Biochemist: The target is the toxin RelE1 from Caulobacter vibrioides: MTFTVLVSVRAKRDFNRLIVWLVERDPRAAARLGPLLEAALDSLTEAPSRGRSVGPTTREISIPFGQSAYVIRYRLLGSSVHVTRIWHGLEQR

The starting design is an 80-residue minibinder: DNNDELDGDWEKDFKKDKTEEGQKRIKKEEKEFIEYLKKKFKEYIEKLIREGKGSPEEVKKVEERLAKRVRNVIRILSKR

Where do they meet?

Structural biologist: Binder helix 1 lies against the target's strands, near L6 and H82. Helices 2 and 3 cover the target's helical surface from V9 to D42. Every structure and binding outcome here comes from computation, not experiment.

Biochemist: Does the first round, F14→H + E29→T, weaken the interaction?

Structural biologist: Yes, the predicted interaction weakens. Binder F14 rests against target L6, V7, S8 and H82, whereas histidine only grazes L6. Threonine loses the salt bridge to target R13, and the binder shifts. Either mutation could be responsible.

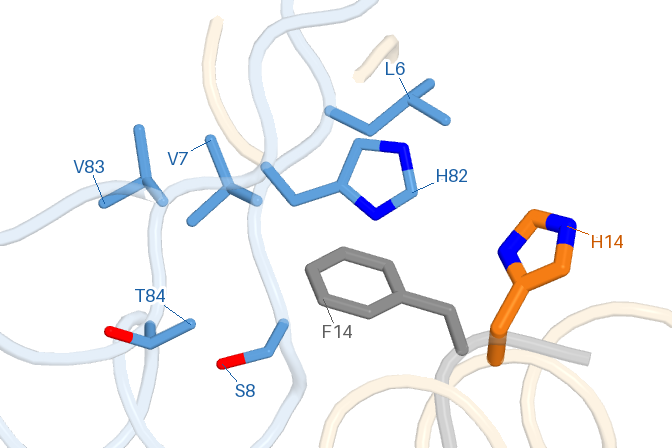
F14→H near target L6, V7, S8 and H82, with the old side chain gray, the new one orange and target residues blue. Throughout, dashed lines are the polar contacts of just the one model drawn; the description keeps to bonds found in a majority of the models.

Biochemist: Does L77→Y leave affinity intact?

Structural biologist: No, predicted affinity actually increases greatly, making this the working design. Leucine touches target V7, K12, F15 and L37; tyrosine lies against K12 and hydrogen-bonds to N16. Binder I76 also gains target F15 and L41, so the benefit may include better packing next door.

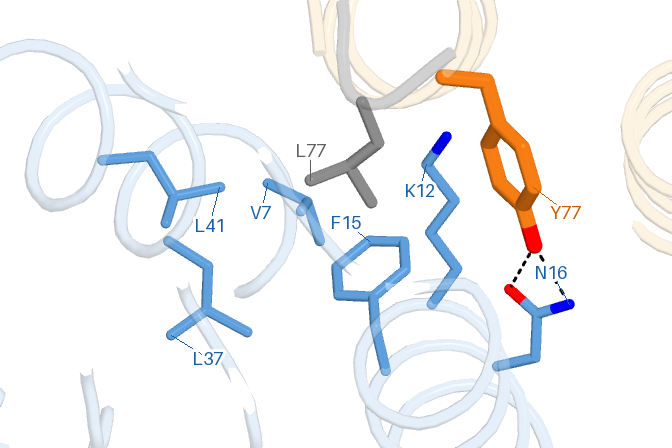
L77→Y among target V7, K12, F15 and N16.

Biochemist: Should I expect D7→S + W10→H + I26→W to leave binding intact, or change it?

Structural biologist: Leave it intact, by prediction, so the working design stays. Serine loses the salt bridge to target R75, and histidine keeps only target T84 from tryptophan's patch. The binder shifts, W26 adds target K12, and salt bridges form elsewhere, perhaps compensating.

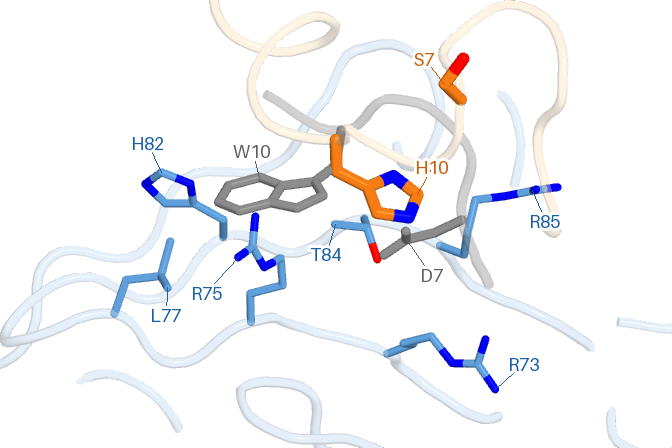
W10→H + D7→S near target R75, L77, H82 and T84.

Biochemist: Describe the change in predicted affinity from R65→E + N72→A.

Structural biologist: It falls. Binder position 65 has no lasting contact either way, while the smaller alanine keeps target E38 but loses P35. That modest change hardly explains the result.

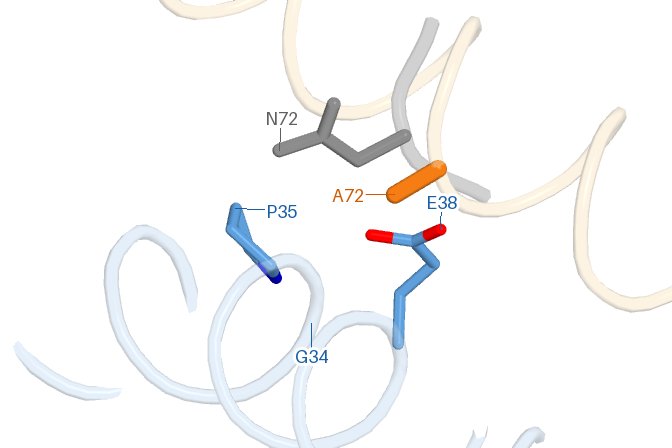
N72→A beside target G34, P35 and E38.

Biochemist: Does D17→L + F33→L + R80→Q bind more tightly than the working design?

Structural biologist: No, predicted binding is essentially unchanged. Binder L17 touches target S8 and V9, but its side chain cannot hydrogen-bond. L33 loses target F15 and V20. Q80 loses the salt bridge to target D42 while keeping the backbone pairing with V7. New contacts elsewhere may offset these losses.

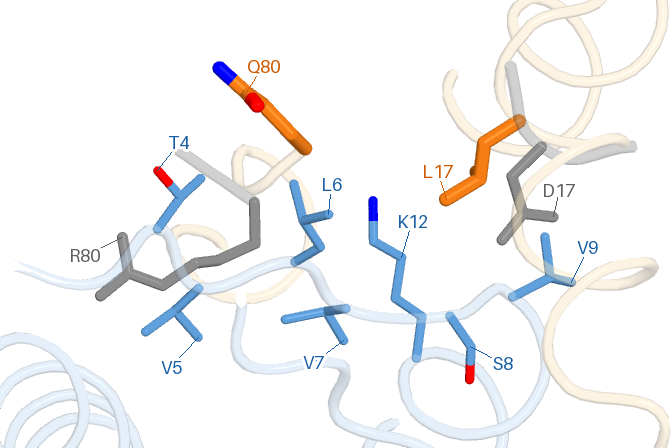
R80→Q + D17→L along target V5, L6, V7, S8 and V9.

Biochemist: Does N3→F + F14→L + Y44→V weaken the interaction?

Structural biologist: Yes, the predicted weakening is large. Binder position 3 stays unengaged, L14 loses phenylalanine's whole patch, and V44 keeps target P27 but loses packing and a hydrogen bond with R28. The binder also moves. Removing the rings at 14 and 44 plausibly costs support, though neither is tested alone.

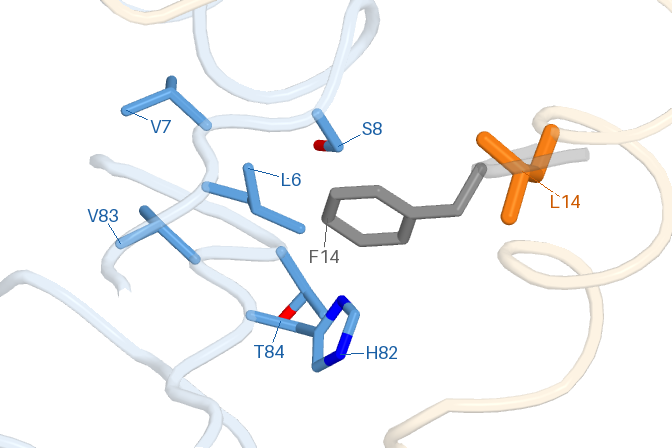
F14→L near target L6, V7, S8 and H82.

Biochemist: Does D17→V + N72→K leave affinity intact?

Structural biologist: No, predicted affinity drops. Valine loses the hydrogen bond to the backbone of target V9 and only skims the surface. Lysine keeps target P35 but loses E38, despite their opposite charges. Either loss may contribute.

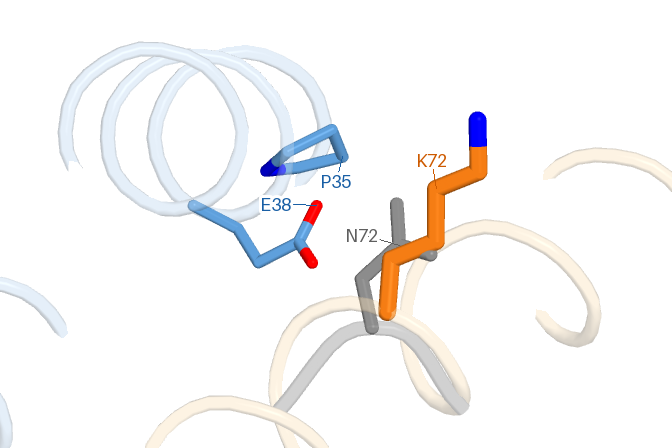
N72→K beside target P35 and E38.

Biochemist: Should I expect F33→L + Y77→F to change binding?

Structural biologist: Expect it to stay intact. Leucine keeps target N16 and I19 but no longer reaches F15 and V20. Binder F77 loses the hydrogen bond to target N16, but meets F15 and bonds to K12 through its own backbone, possibly an even trade.

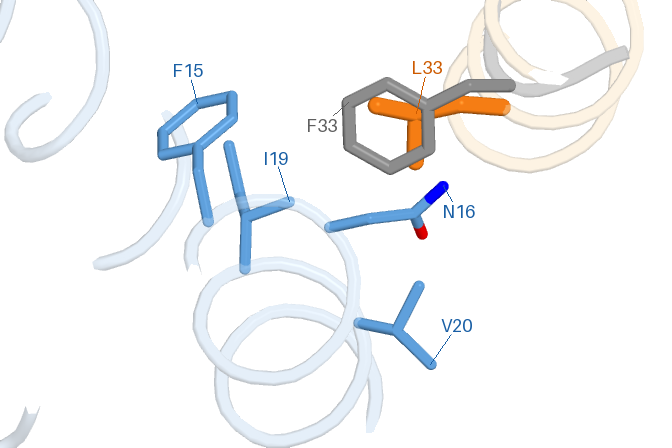
F33→L against target F15, N16, I19 and V20.

Biochemist: How does predicted affinity respond to F33→L + Y36→F?

Structural biologist: It holds steady. Leucine again covers less surface. Binder F36 cannot hydrogen-bond to target E24, but its ring lies against V20, V23 and E24, suggesting that the hydroxyl is dispensable here.

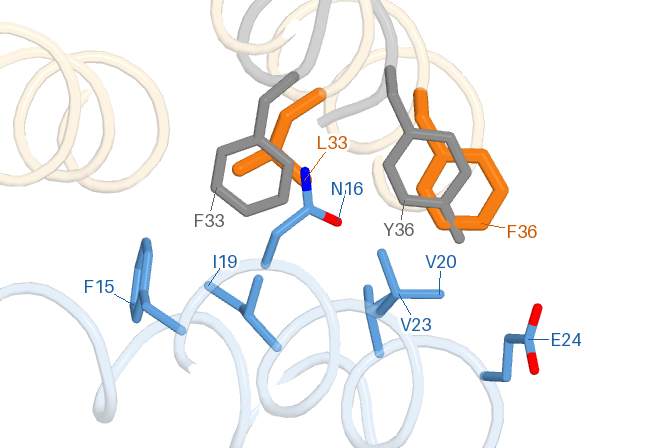
F33→L + Y36→F along target N16, I19, V20, V23 and E24.

Biochemist: Does Y77→F alone bind more tightly than the working design?

Structural biologist: No; predicted binding is far weaker. The ring touches target K12, F15 and N16, but the hydrogen bond to N16 goes, and binder I76 loses target L41. Both losses also occur when F33→L accompanies this mutation, so they don't explain the different outcomes.

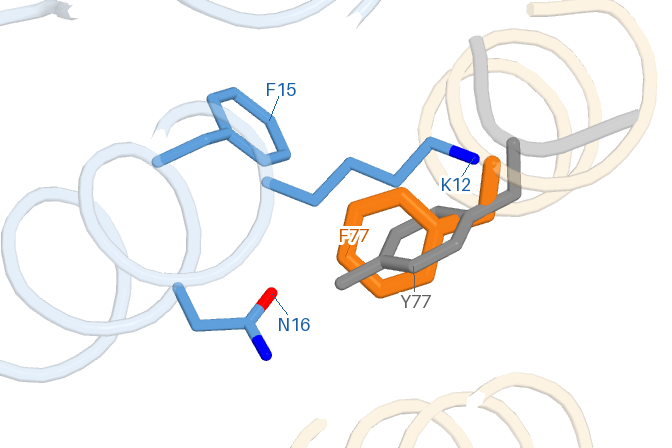
Y77→F beside target K12, F15 and N16.

Biochemist: Does F14→Y + Y77→F + R80→N weaken the interaction?

Structural biologist: Yes, severely in the model. Binder Y14 loses target V7 and S8, while N80 gives up backbone pairing with target V7 and the salt bridge to D42. The binder shifts, and although F77 finds broad hydrophobic contact, that apparently cannot compensate.

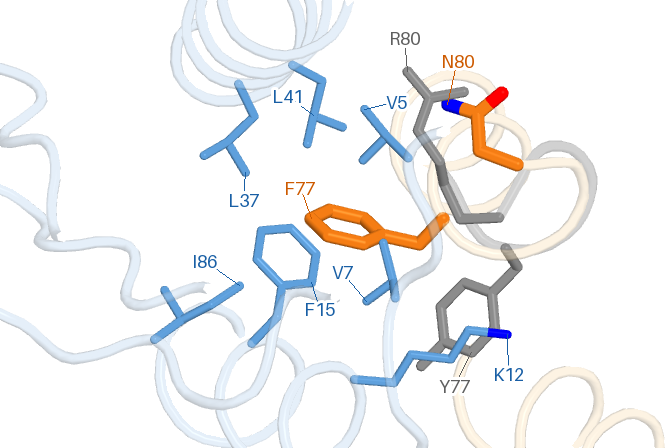
Y77→F + R80→N among target V5, V7, K12, F15 and L41.

Biochemist: Does D17→Q + N72→A leave affinity intact?

Structural biologist: No, predicted affinity increases, and both mutations join the working design. Aspartate bonds to the target backbone at V9; the longer glutamine, which both donates and accepts hydrogen bonds, engages V7 too. Alanine sits against target G34 and P35, leaving E38. The extra backbone bond is a plausible cause, but this round doesn't isolate it.

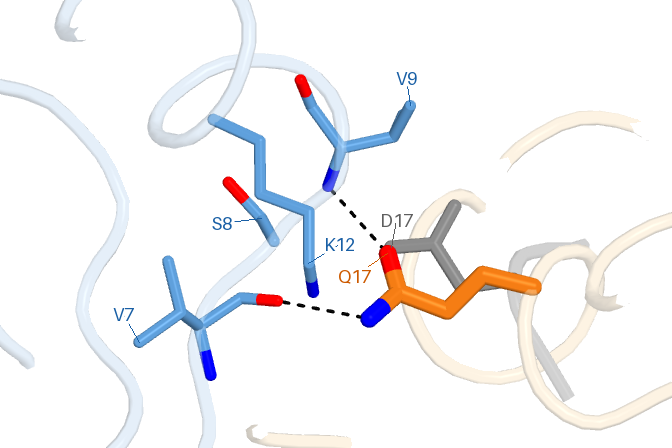
D17→Q beside target V7, S8 and V9.

Biochemist: Should I expect R65→E + R69→L + R80→Q to leave binding intact, or change it?

Structural biologist: Change it, for the better, according to the prediction; all three enter the working design. Binder position 65 trades contact with target A31 for a salt bridge to R28. L69 keeps target A31, a nonpolar partner suited to leucine, and position 80 remains peripheral. Less positive charge near target R28 may help, though E65 makes no such bridge in its earlier, unfavorable pairing.

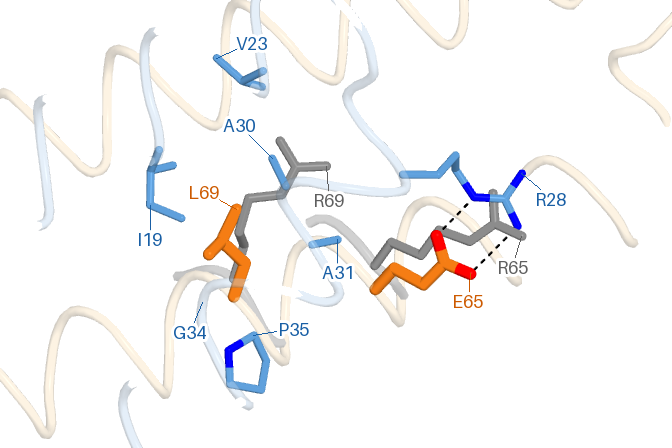
R69→L + R65→E near target R28 and A31.

Biochemist: Describe the change in predicted affinity from F33→L + K79→R.

Structural biologist: It holds steady. Leucine loses target I19 and V20. Arginine preserves lysine's charge, its salt bridge to target D42 and its backbone bonds with target V7 and K12, while adding contact with L6.

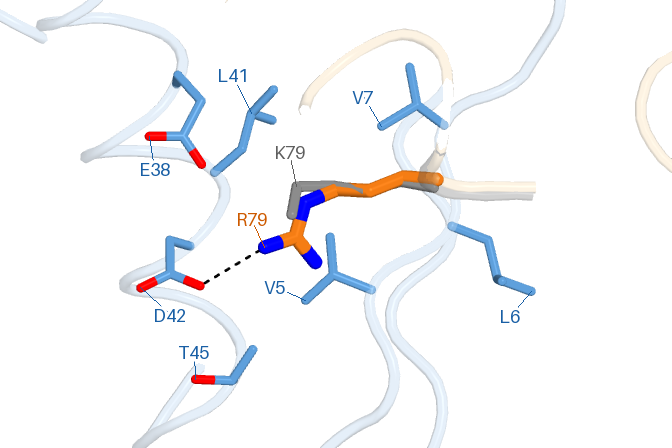
K79→R near target V5, L6, V7 and D42.

Biochemist: Does D7→R + Y36→M + I76→N bind more tightly than the working design?

Structural biologist: No; modelled binding is weaker. Binder position 7 is marginal either way. Methionine only brushes target V20, losing V23 and the hydrogen bond to E24. Asparagine keeps target F15 but loses E38 and L41. Poorer packing at both sites is a likely cause.

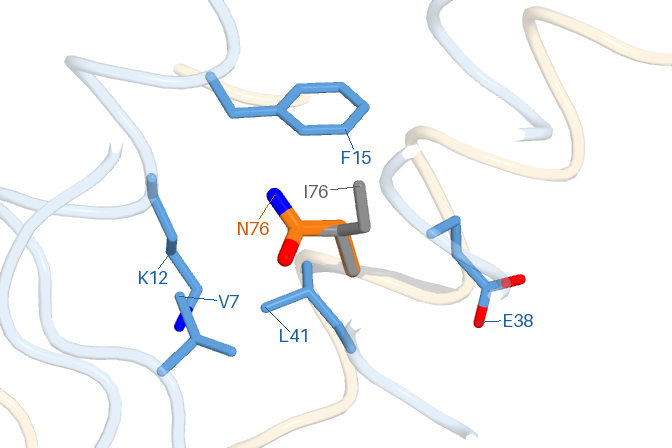
I76→N among target F15, E38 and L41.

Biochemist: Does E29→Y weaken the interaction?

Structural biologist: No, the predicted interaction is essentially unaffected. The salt bridge to target R13 gives way to packing against V9 and R13, which seems to serve equally well.

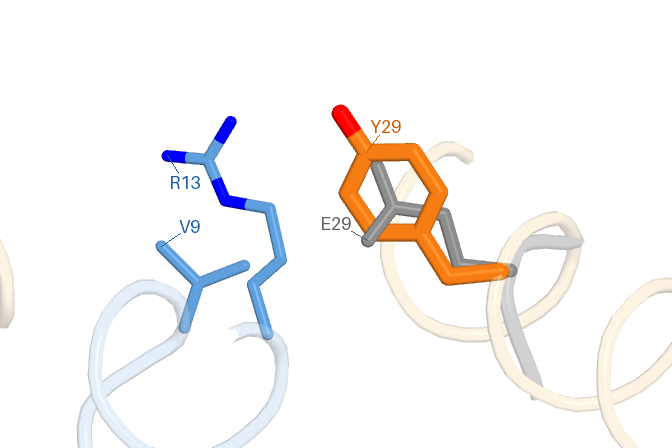
E29→Y beside target V9 and R13.

Biochemist: Does Y77→F leave the current working design's affinity intact?

Structural biologist: Yes, predicted affinity is intact, and with no gain, tyrosine stays. Phenylalanine keeps target K12 and loses N16. Since the same mutation is costly in the earlier working design, the hydroxyl's value appears to depend on the surrounding interface.

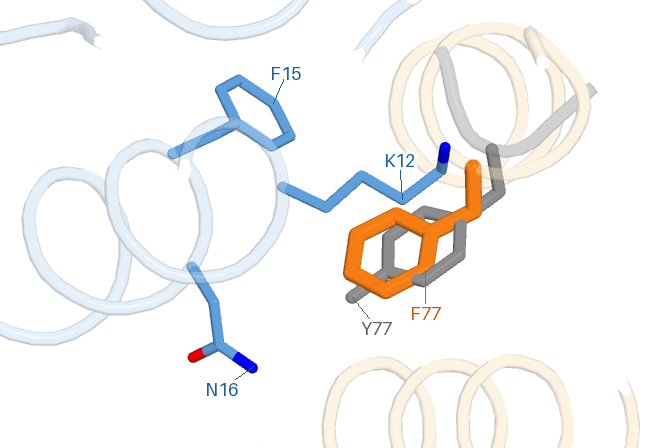
Y77→F near target K12, F15 and N16.

Biochemist: Which design comes out best overall?

Structural biologist: The one carrying D17→Q + R65→E + R69→L + N72→A + L77→Y + R80→Q. Its interface is confidently modelled, and it is predicted to bind far better than the start: DNNDELDGDWEKDFKKQKTEEGQKRIKKEEKEFIEYLKKKFKEYIEKLIREGKGSPEEVKKVEEELAKLVRAVIRIYSKQ

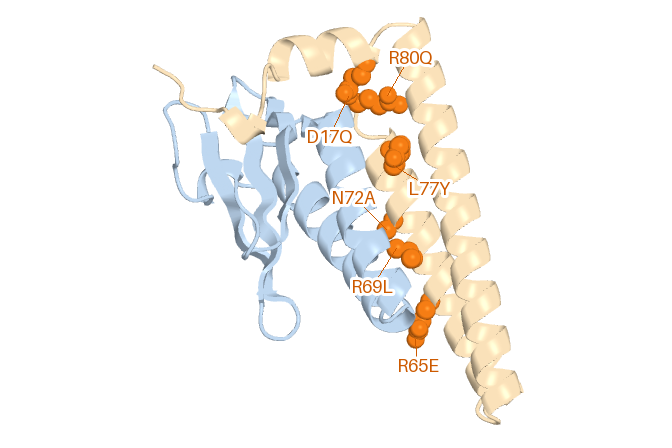
The whole final complex, with the target pale blue, the binder pale orange and side chains that differ from the start as orange spheres.

Biochemist: What does this target want from a binder?

Structural biologist: The predictions favor tyrosine at binder position 77, against target K12 and N16, the only gain traced to a single mutation. They also favor, within combinations, glutamine at 17 reaching the target backbone, a small residue at 72, glutamate at 65 facing target R28, and leucine at 69 over target A31.

Binder W10 and F14 cover the strands, Y36, Y44 and I76 supply aromatic or hydrophobic packing along the helices, and a basic residue at 79 meets target D42. Binder positions 29 and 33 tolerate tyrosine and leucine, respectively.

The predictions argue against replacing F14, and against combinations that remove the rings at 36 or 44 or make 76 polar, although those losses cannot be assigned to one mutation. Phenylalanine at 77 is an unreliable substitute for tyrosine.